The binder covered a largely nonpolar surface of an SRPBCC domain-containing protein from Bacteroidota, formed by a helix, several strands and the loops around them. No experiments entered this work: all structures and binding effects were predicted by computation.

Target sequence, possibly one domain of the protein: MSTNKVSKETPLIIVRQFDATKNVVFDAFTNPEAMAQWWGPADYPTTVVSMDFKPGGLFHYKMEANGKVMYGRFIYGQIQQPDMLEFTDSFSDENAGIIRAPFSATWPLEIFNQLTFTEEDGKTTITFSGYPVNATEEETETFSTAQAGIKQGFAGTFNQLDTFLKNK

Starting sequence of the 67-residue minibinder: DDDDDEEDRIAMFRAAVAAAGGGLYVEDVFDDAVDRFREESGDIDSPEDWEELFFMILEIYEEREEQ

A model of the two together, with the target as the first chain:
Amino acid sequence: MSTNKVSKETPLIIVRQFDATKNVVFDAFTNPEAMAQWWGPADYPTTVVSMDFKPGGLFHYKMEANGKVMYGRFIYGQIQQPDMLEFTDSFSDENAGIIRAPFSATWPLEIFNQLTFTEEDGKTTITFSGYPVNATEEETETFSTAQAGIKQGFAGTFNQLDTFLKNK
Amino acid sequence: DDDDDEEDRIAMFRAAVAAAGGGLYVEDVFDDAVDRFREESGDIDSPEDWEELFFMILEIYEEREEQ
Repeated sequence: MSTNKVSKETPLIIVRQFDATKNVVFDAFTNPEAMAQWWGPADYPTTVVSMDFKPGGLFHYKMEANGKVMYGRFIYGQIQQPDMLEFTDSFSDENAGIIRAPFSATWPLEIFNQLTFTEEDGKTTITFSGYPVNATEEETETFSTAQAGIKQGFAGTFNQLDTFLKNK
Repeated sequence: DDDDDEEDRIAMFRAAVAAAGGGLYVEDVFDDAVDRFREESGDIDSPEDWEELFFMILEIYEEREEQ
């Protein structure tokens, strides 16, 4: 499908609209109770280990399957509430240290993400952009090959956000 | 039973792939990949088998976009 190399200059782009105002949509990213309800896949709900929503802060979370635990983390970058949010995403251990993904030796250790929020007529559009950082050529290639899967995964995650917003 | 151990490994693999890239997991894509792997290679055993399964998942996503 796409052989286009993902980089800061040509990032993965996902665009999704929600039937809610910008402040309401942004607020779903700002607290652990909200994040626990919508972040991640429906079959493996997120449990928040800790969440410090500020520049440089840590969001540490886990998913459980058959009694075994997988951790992930964000380190927040710039935050311009309610317009923009940045974070670097990684697999982590139980102490929030970066670890390599268990399914591929070439999955990037760190993925930088930026979300922008724009509102028109009471509806909010999120523009998500992402690219690997500090990545080898092989890691960039693996991420670039995964673009189709990442887009489909985020479609599912954003469907959960849409459901969360509707139940408000 | 060895089936229980494999089910645990598959469940952890699903969770890990799901955590990647904002929820990289779609159940029917995963099931298709497992079926293809078992048909071609048999049991999913070594770390190399799990990585091969991951790349089969990525291939199936690409196939869906090309159609």

Initially, the binder's first helix lay against target Tyr44, Met70, Phe91 and Phe103. The loop after it met target Gly149 and Ile150, and the third helix ran from target Ser104 to Gln152. Each variant was compared with the baseline, the best design up to that point.

## Variant 1

Ala15Leu/Trp50Met scored above the starting design and became the baseline. In the first helix, Ala15 had rested only on target Tyr44, whereas leucine also reached Met63, Glu64, Lys68, Val69 and Met70. Binder position 50 stayed peripheral. Filling this partly hydrophobic patch was the likelier benefit, though the changes were not tested separately.

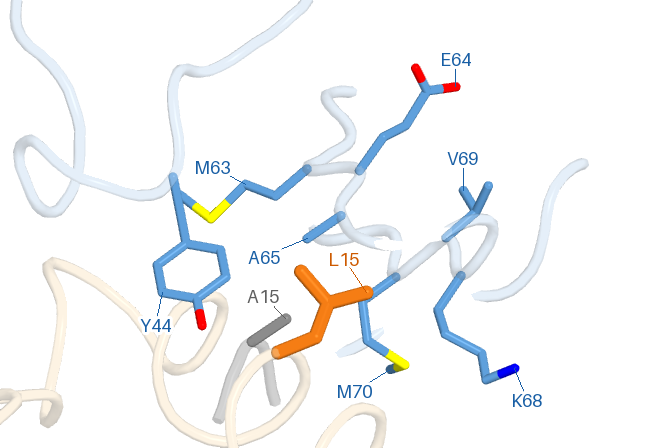
Ala15Leu beside target Tyr44, Met63 and Met70, with the old side chain gray, the new one orange and target residues blue. Each close-up shows one of several predicted models, with close polar atoms joined by dashes; the text follows the consensus of the predictions, so the two can differ.

## Variant 2

Asp8Glu/Leu15Lys had a strongly negative predicted effect. Binder Asp8 had formed a salt bridge with target Lys68, but glutamate found no stable partner. Lys15 placed a charge among target Tyr44, Met63 and Met70, where shedding water was probably costly.

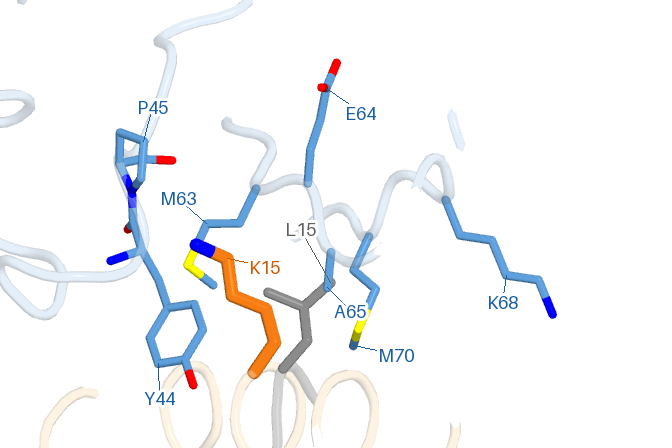
Leu15Lys with target Tyr44, Met63, Lys68 and Met70.

## Variant 3

Ala18Leu/Gly22Met was far inferior by the score. Leu18 kept alanine's partners, target Pro41 and Tyr44. In the loop, Met22 traded glycine's backbone hydrogen bond to target Thr157 for contacts with Phe103, Trp107, Gly149 and Ile150. Binder Leu24 lost Trp107 and Ile150, suggesting that methionine had displaced it.

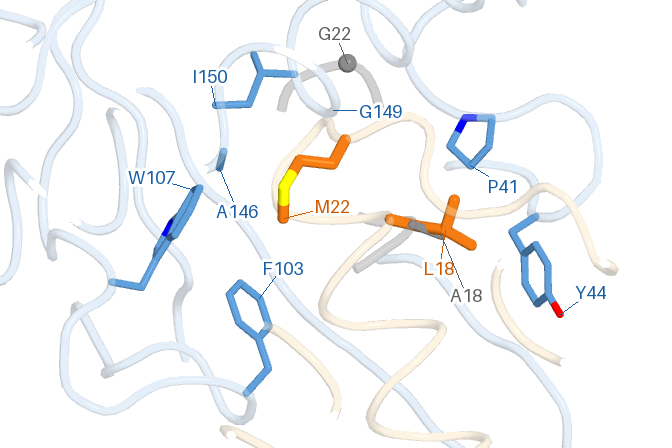
Gly22Met and Ala18Leu near target Pro41, Tyr44, Trp107 and Ile150, with the old binder overlaid on the new pose.

## Variant 4

For Arg14Lys/Ala20Ser the predicted effect was positive, and both changes were kept. Position 14 still only grazed target Tyr44, while Ser20 retained alanine's contact with Phe91 but lost Phe103. The hydrogen bond to target Thr157 moved from binder Gly22 to Gly21. New ones joined the backbones of binder Leu24 and target Gly149, and linked binder Arg64 to target Gln152. A better-seated loop may have explained the gain.

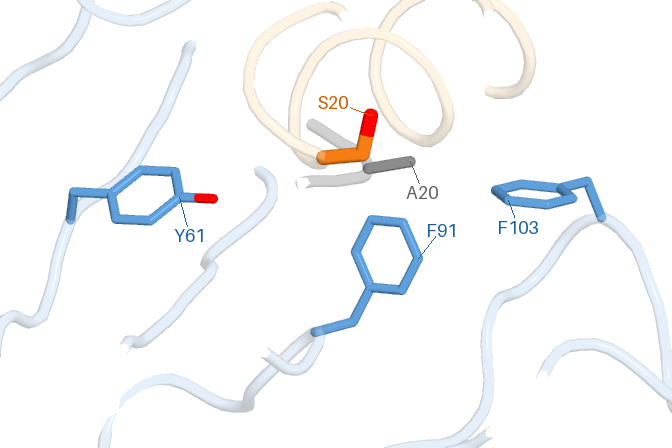
Ala20Ser with target Tyr61, Phe91 and Phe103.

## Variant 5

Lys14Leu/Leu24Met scored below the baseline. Position 14 remained marginal. Met24 still lay on target Trp107 and Gly149, but lacked leucine's contact with Ile150 and its backbone bond to Gly149. The unbranched chain may have anchored the loop less well.

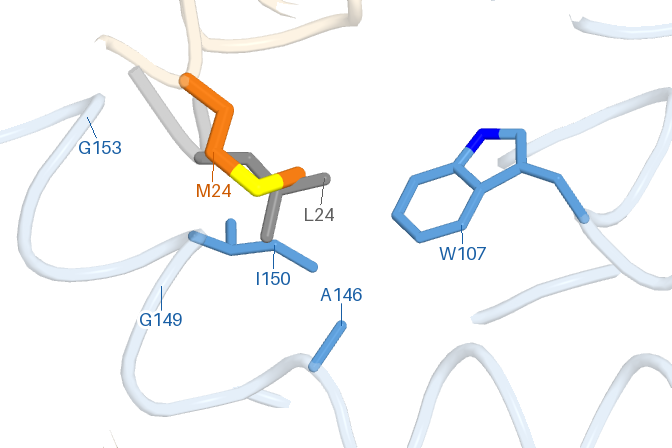
Leu24Met with target Trp107, Gly149 and Ile150.

## Variant 6

Ala16Gly/Tyr61Gln came out far below the baseline. Glycine gave up alanine's packing against target Pro102 and Phe103, and its flexibility could also have weakened the first helix. In the third helix, Gln61 kept target Gly149 and Gln152 but lost Ala148, perhaps covering the target helix less well than a flat ring.

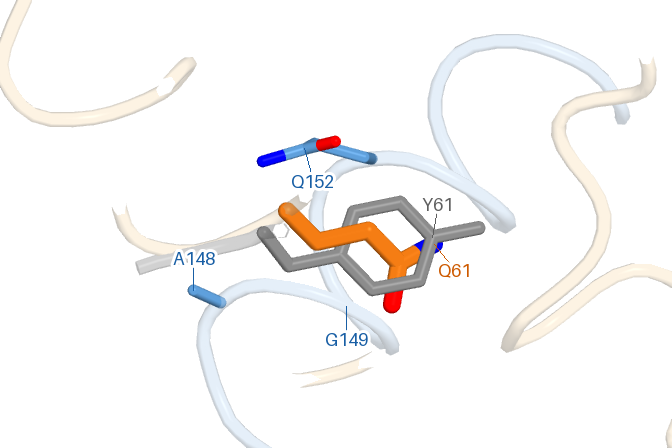
Binder Tyr61Gln with target Ala148, Gly149 and Gln152.

## Variant 7

By the score, Leu24Phe/Phe54Gln was much inferior. Phe24 added target Phe103 to leucine's partners but lost the backbone bond to Gly149. In the third helix, Phe54 had lain against target Phe103, Ser104 and Trp107, whereas polar glutamine hardly engaged this aromatic patch. Binder Glu51 also lost its hydrogen bonds to target Ser104 and Ala105.

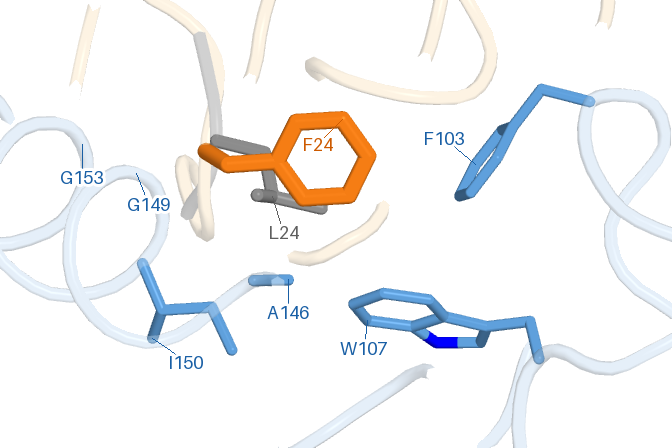
Leu24Phe with target Phe103, Trp107, Gly149 and Ile150.

## Variant 8

The predicted effect of Gly23Phe/Leu24Thr was strongly negative. Phe23, like the glycine before it, made only glancing contact. Thr24 left leucine's site at target Trp107, Gly149 and Ile150 and merely brushed Gln152, Gly153, Gly156 and Thr157. The loop appeared to have lost its hydrophobic anchor.

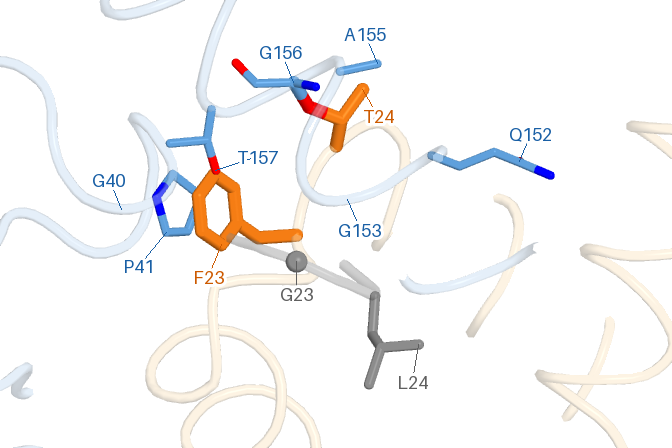
Leu24Thr and Gly23Phe near target Pro41, Gly153 and Thr157, with the old binder overlaid on the new pose.

## Variant 9

Leu24Tyr/Arg64Val scored far below the baseline. Tyr24 rested only on target Gly153, so its larger, hydroxyl-bearing ring may not have suited leucine's site. In the third helix, valine could not replace arginine's hydrogen bond to target Gln152.

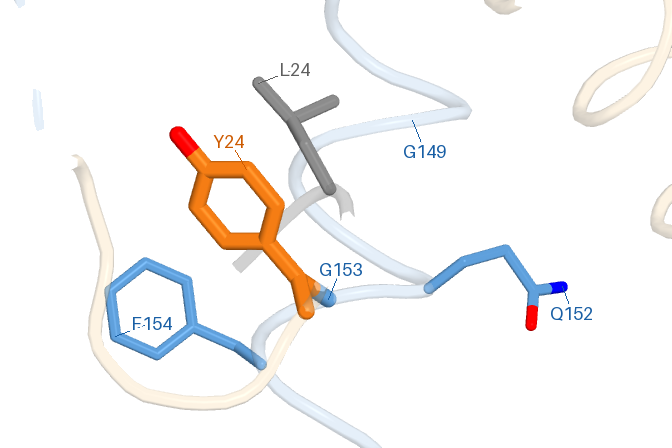
Leu24Tyr near target Gly149, Gly153 and Phe154, with the old binder overlaid on the new pose.

## Variant 10

Leu15Trp/Phe55Tyr proved far inferior by the score. Trp15 kept most of leucine's partners and hydrogen-bonded to the backbone of target Met63. Tyr55 exchanged packing on target Thr142 for hydrogen bonds to Ser104 and Thr106. However, binder Met12 and Ala16 lost target Met70 and Phe103, respectively, so the added bulk may have nudged the first helix away.

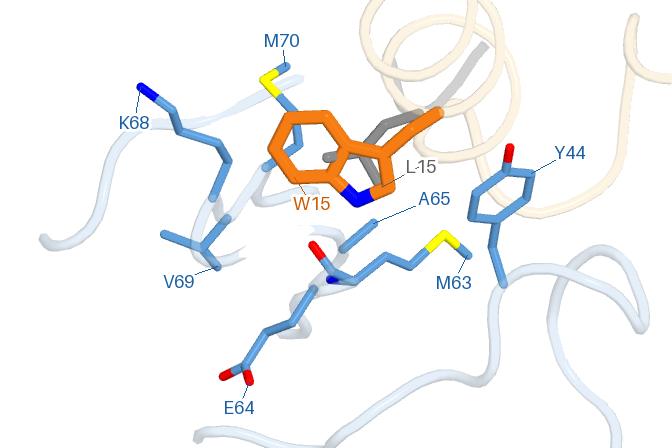
Leu15Trp with target Tyr44, Met63, Lys68 and Met70.

## Variant 11

With Phe54Leu/Arg64Gln, the predicted effect was negative. Leu54 held target Phe103 but not Ser104 or Trp107, suggesting that a smaller hydrophobic group could not span the patch. Gln64 failed to keep arginine's hydrogen bond to target Gln152.

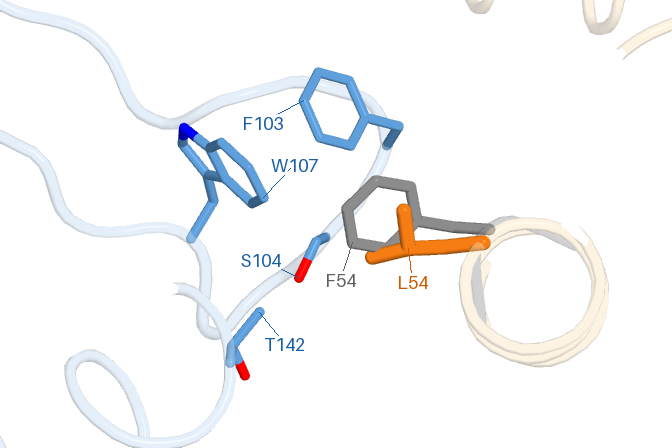
Phe54Leu with target Phe103, Ser104 and Trp107.

## Variant 12

Glu51Ile/Phe54Thr fell below the baseline in score. Isoleucine removed glutamate's hydrogen bonds to target Ser104 and the Ala105 backbone. Thr54 bonded to the backbone of target Phe103, which apparently did not make up for those losses and the missing ring.

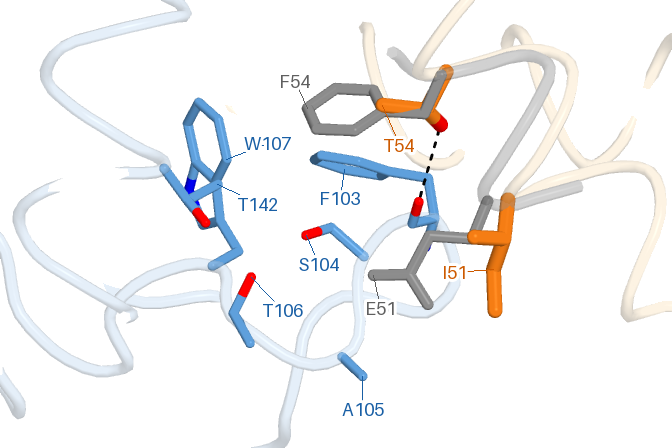
Phe54Thr and Glu51Ile with target Phe103, Ser104, Ala105 and Trp107.

## Variant 13

Leu15Met/Gly22Phe had a large negative predicted effect. Met15 kept all of leucine's partners and added target Ala65. Phe22 reached target Ile111, Phe128, Ile150 and Phe154, where glycine had only skimmed the surface. The backbone bonds from binder Gly21 and Leu24 disappeared, pointing to a distorted loop as the likelier cause.

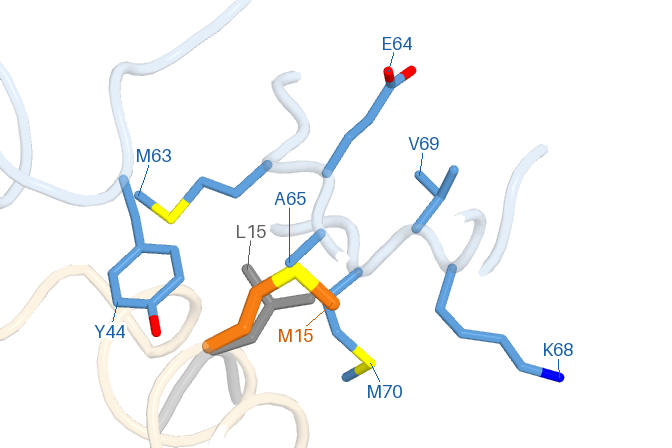
Leu15Met with target Tyr44, Met63, Ala65 and Met70.

## Variant 14

Leu15Gly/Glu62Gln was inferior by the score. Gly15 barely reached target Tyr44 and Met70, vacating the patch that leucine had filled. In the third helix, Gln62 improved on glutamate's faint contacts by touching target Met1 and bonding to the Thr145 backbone, probably too little to compensate.

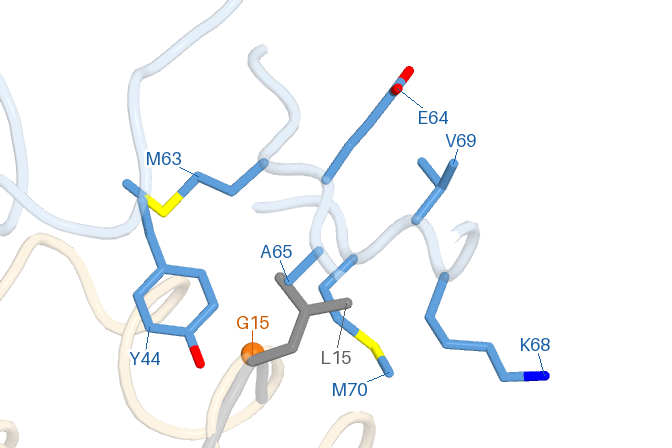
Leu15Gly with target Tyr44, Met63 and Met70.

## Variant 15

Val17Ala/Ala19Gln scored below the baseline. Shortening position 17 loosened its contact with target Phe103. Gln19 kept alanine's partners, target Tyr61, Met70 and Phe91, and added Tyr71 and Gly72, but binder Leu24 lost its backbone bond to target Gly149. Lost packing or the cost of burying an amide could have been responsible.

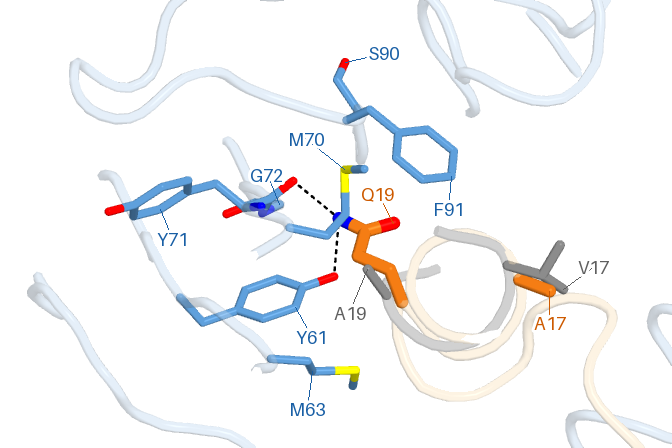
Ala19Gln and Val17Ala, with target Tyr61, Met70 and Phe91.

## Variant 16

Ala16Asn/Glu62Leu was superior by the score and became the baseline. Asn16 kept target Pro102 and exchanged Phe103 for Met70, which binder Met12 no longer touched. Leu62 stayed at the rim near target Thr145 and Ala148, removing a charge from a very acidic binder. The contacts did not clearly explain the gain.

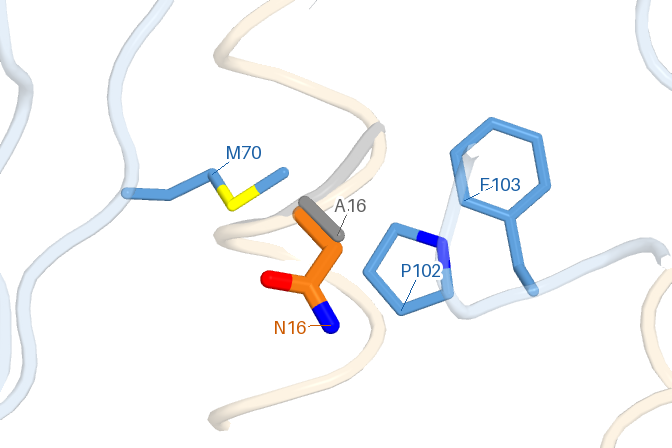
Ala16Asn with target Met70, Pro102 and Phe103.

## Variant 17

The predicted effect of Gly22Ser/Val26Asp was negative. Ser22 gained contact with target Trp107, but the backbone bonds from binder Gly21 and Leu24 were lost, suggesting that the loop needed glycine's freedom. Asp26 gave up valine's packing on target Gln152 and found no lasting replacement.

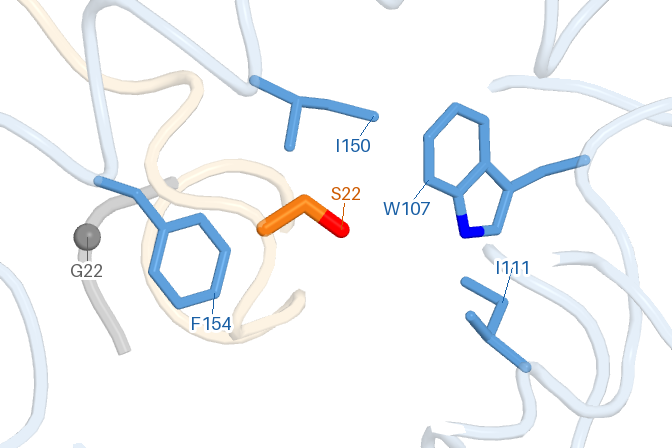
Gly22Ser near target Trp107, Ile150 and Phe154, with the old binder overlaid on the new pose.

## What the predictions favored

Variant 16 was the best design, carrying Arg14Lys/Ala15Leu/Ala16Asn/Ala20Ser/Trp50Met/Glu62Leu. It scored far above the start, and its interface was predicted with confidence.

Final sequence: DDDDDEEDRIAMFKLNVAASGGGLYVEDVFDDAVDRFREESGDIDSPEDMEELFFMILEIYLEREEQ

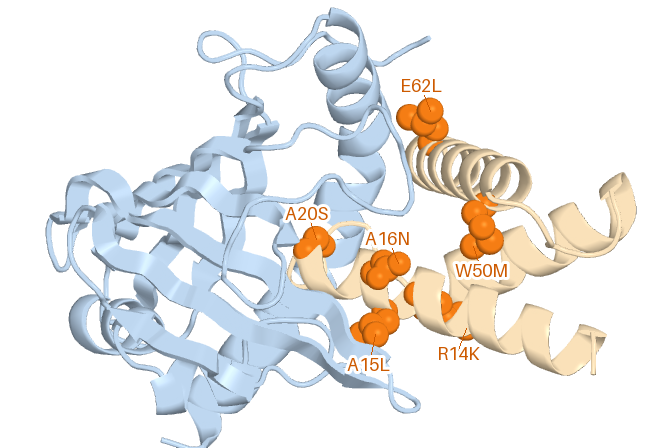
The final complex, with the target pale blue, the binder pale orange and side chains that differ from the start as orange spheres.

Because changes came in pairs, each positional preference was an inference. The predictions favored a medium, branched hydrophobic residue, leucine, at two binder positions: 15, against target Tyr44, Met63 and Met70, and 24, against Trp107, Gly149 and Ile150. They favored aromatic rings at binder 54, across target Phe103 and Trp107, and at binder 61, over target Ala148 and Gly149. Small residues suited binder 19 and 20, beside target Phe91, with valine at 17 against Phe103.

The best-scoring loop retained its glycines and its backbone hydrogen bonds to target Gly149 and Thr157. Choices to avoid were any of the tested side chains at binder 22, charge or great bulk at 15, replacement of Leu24, and smaller or polar residues at 54. Extra contacts often accompanied worse predicted binding when the loop lost its backbone bonds.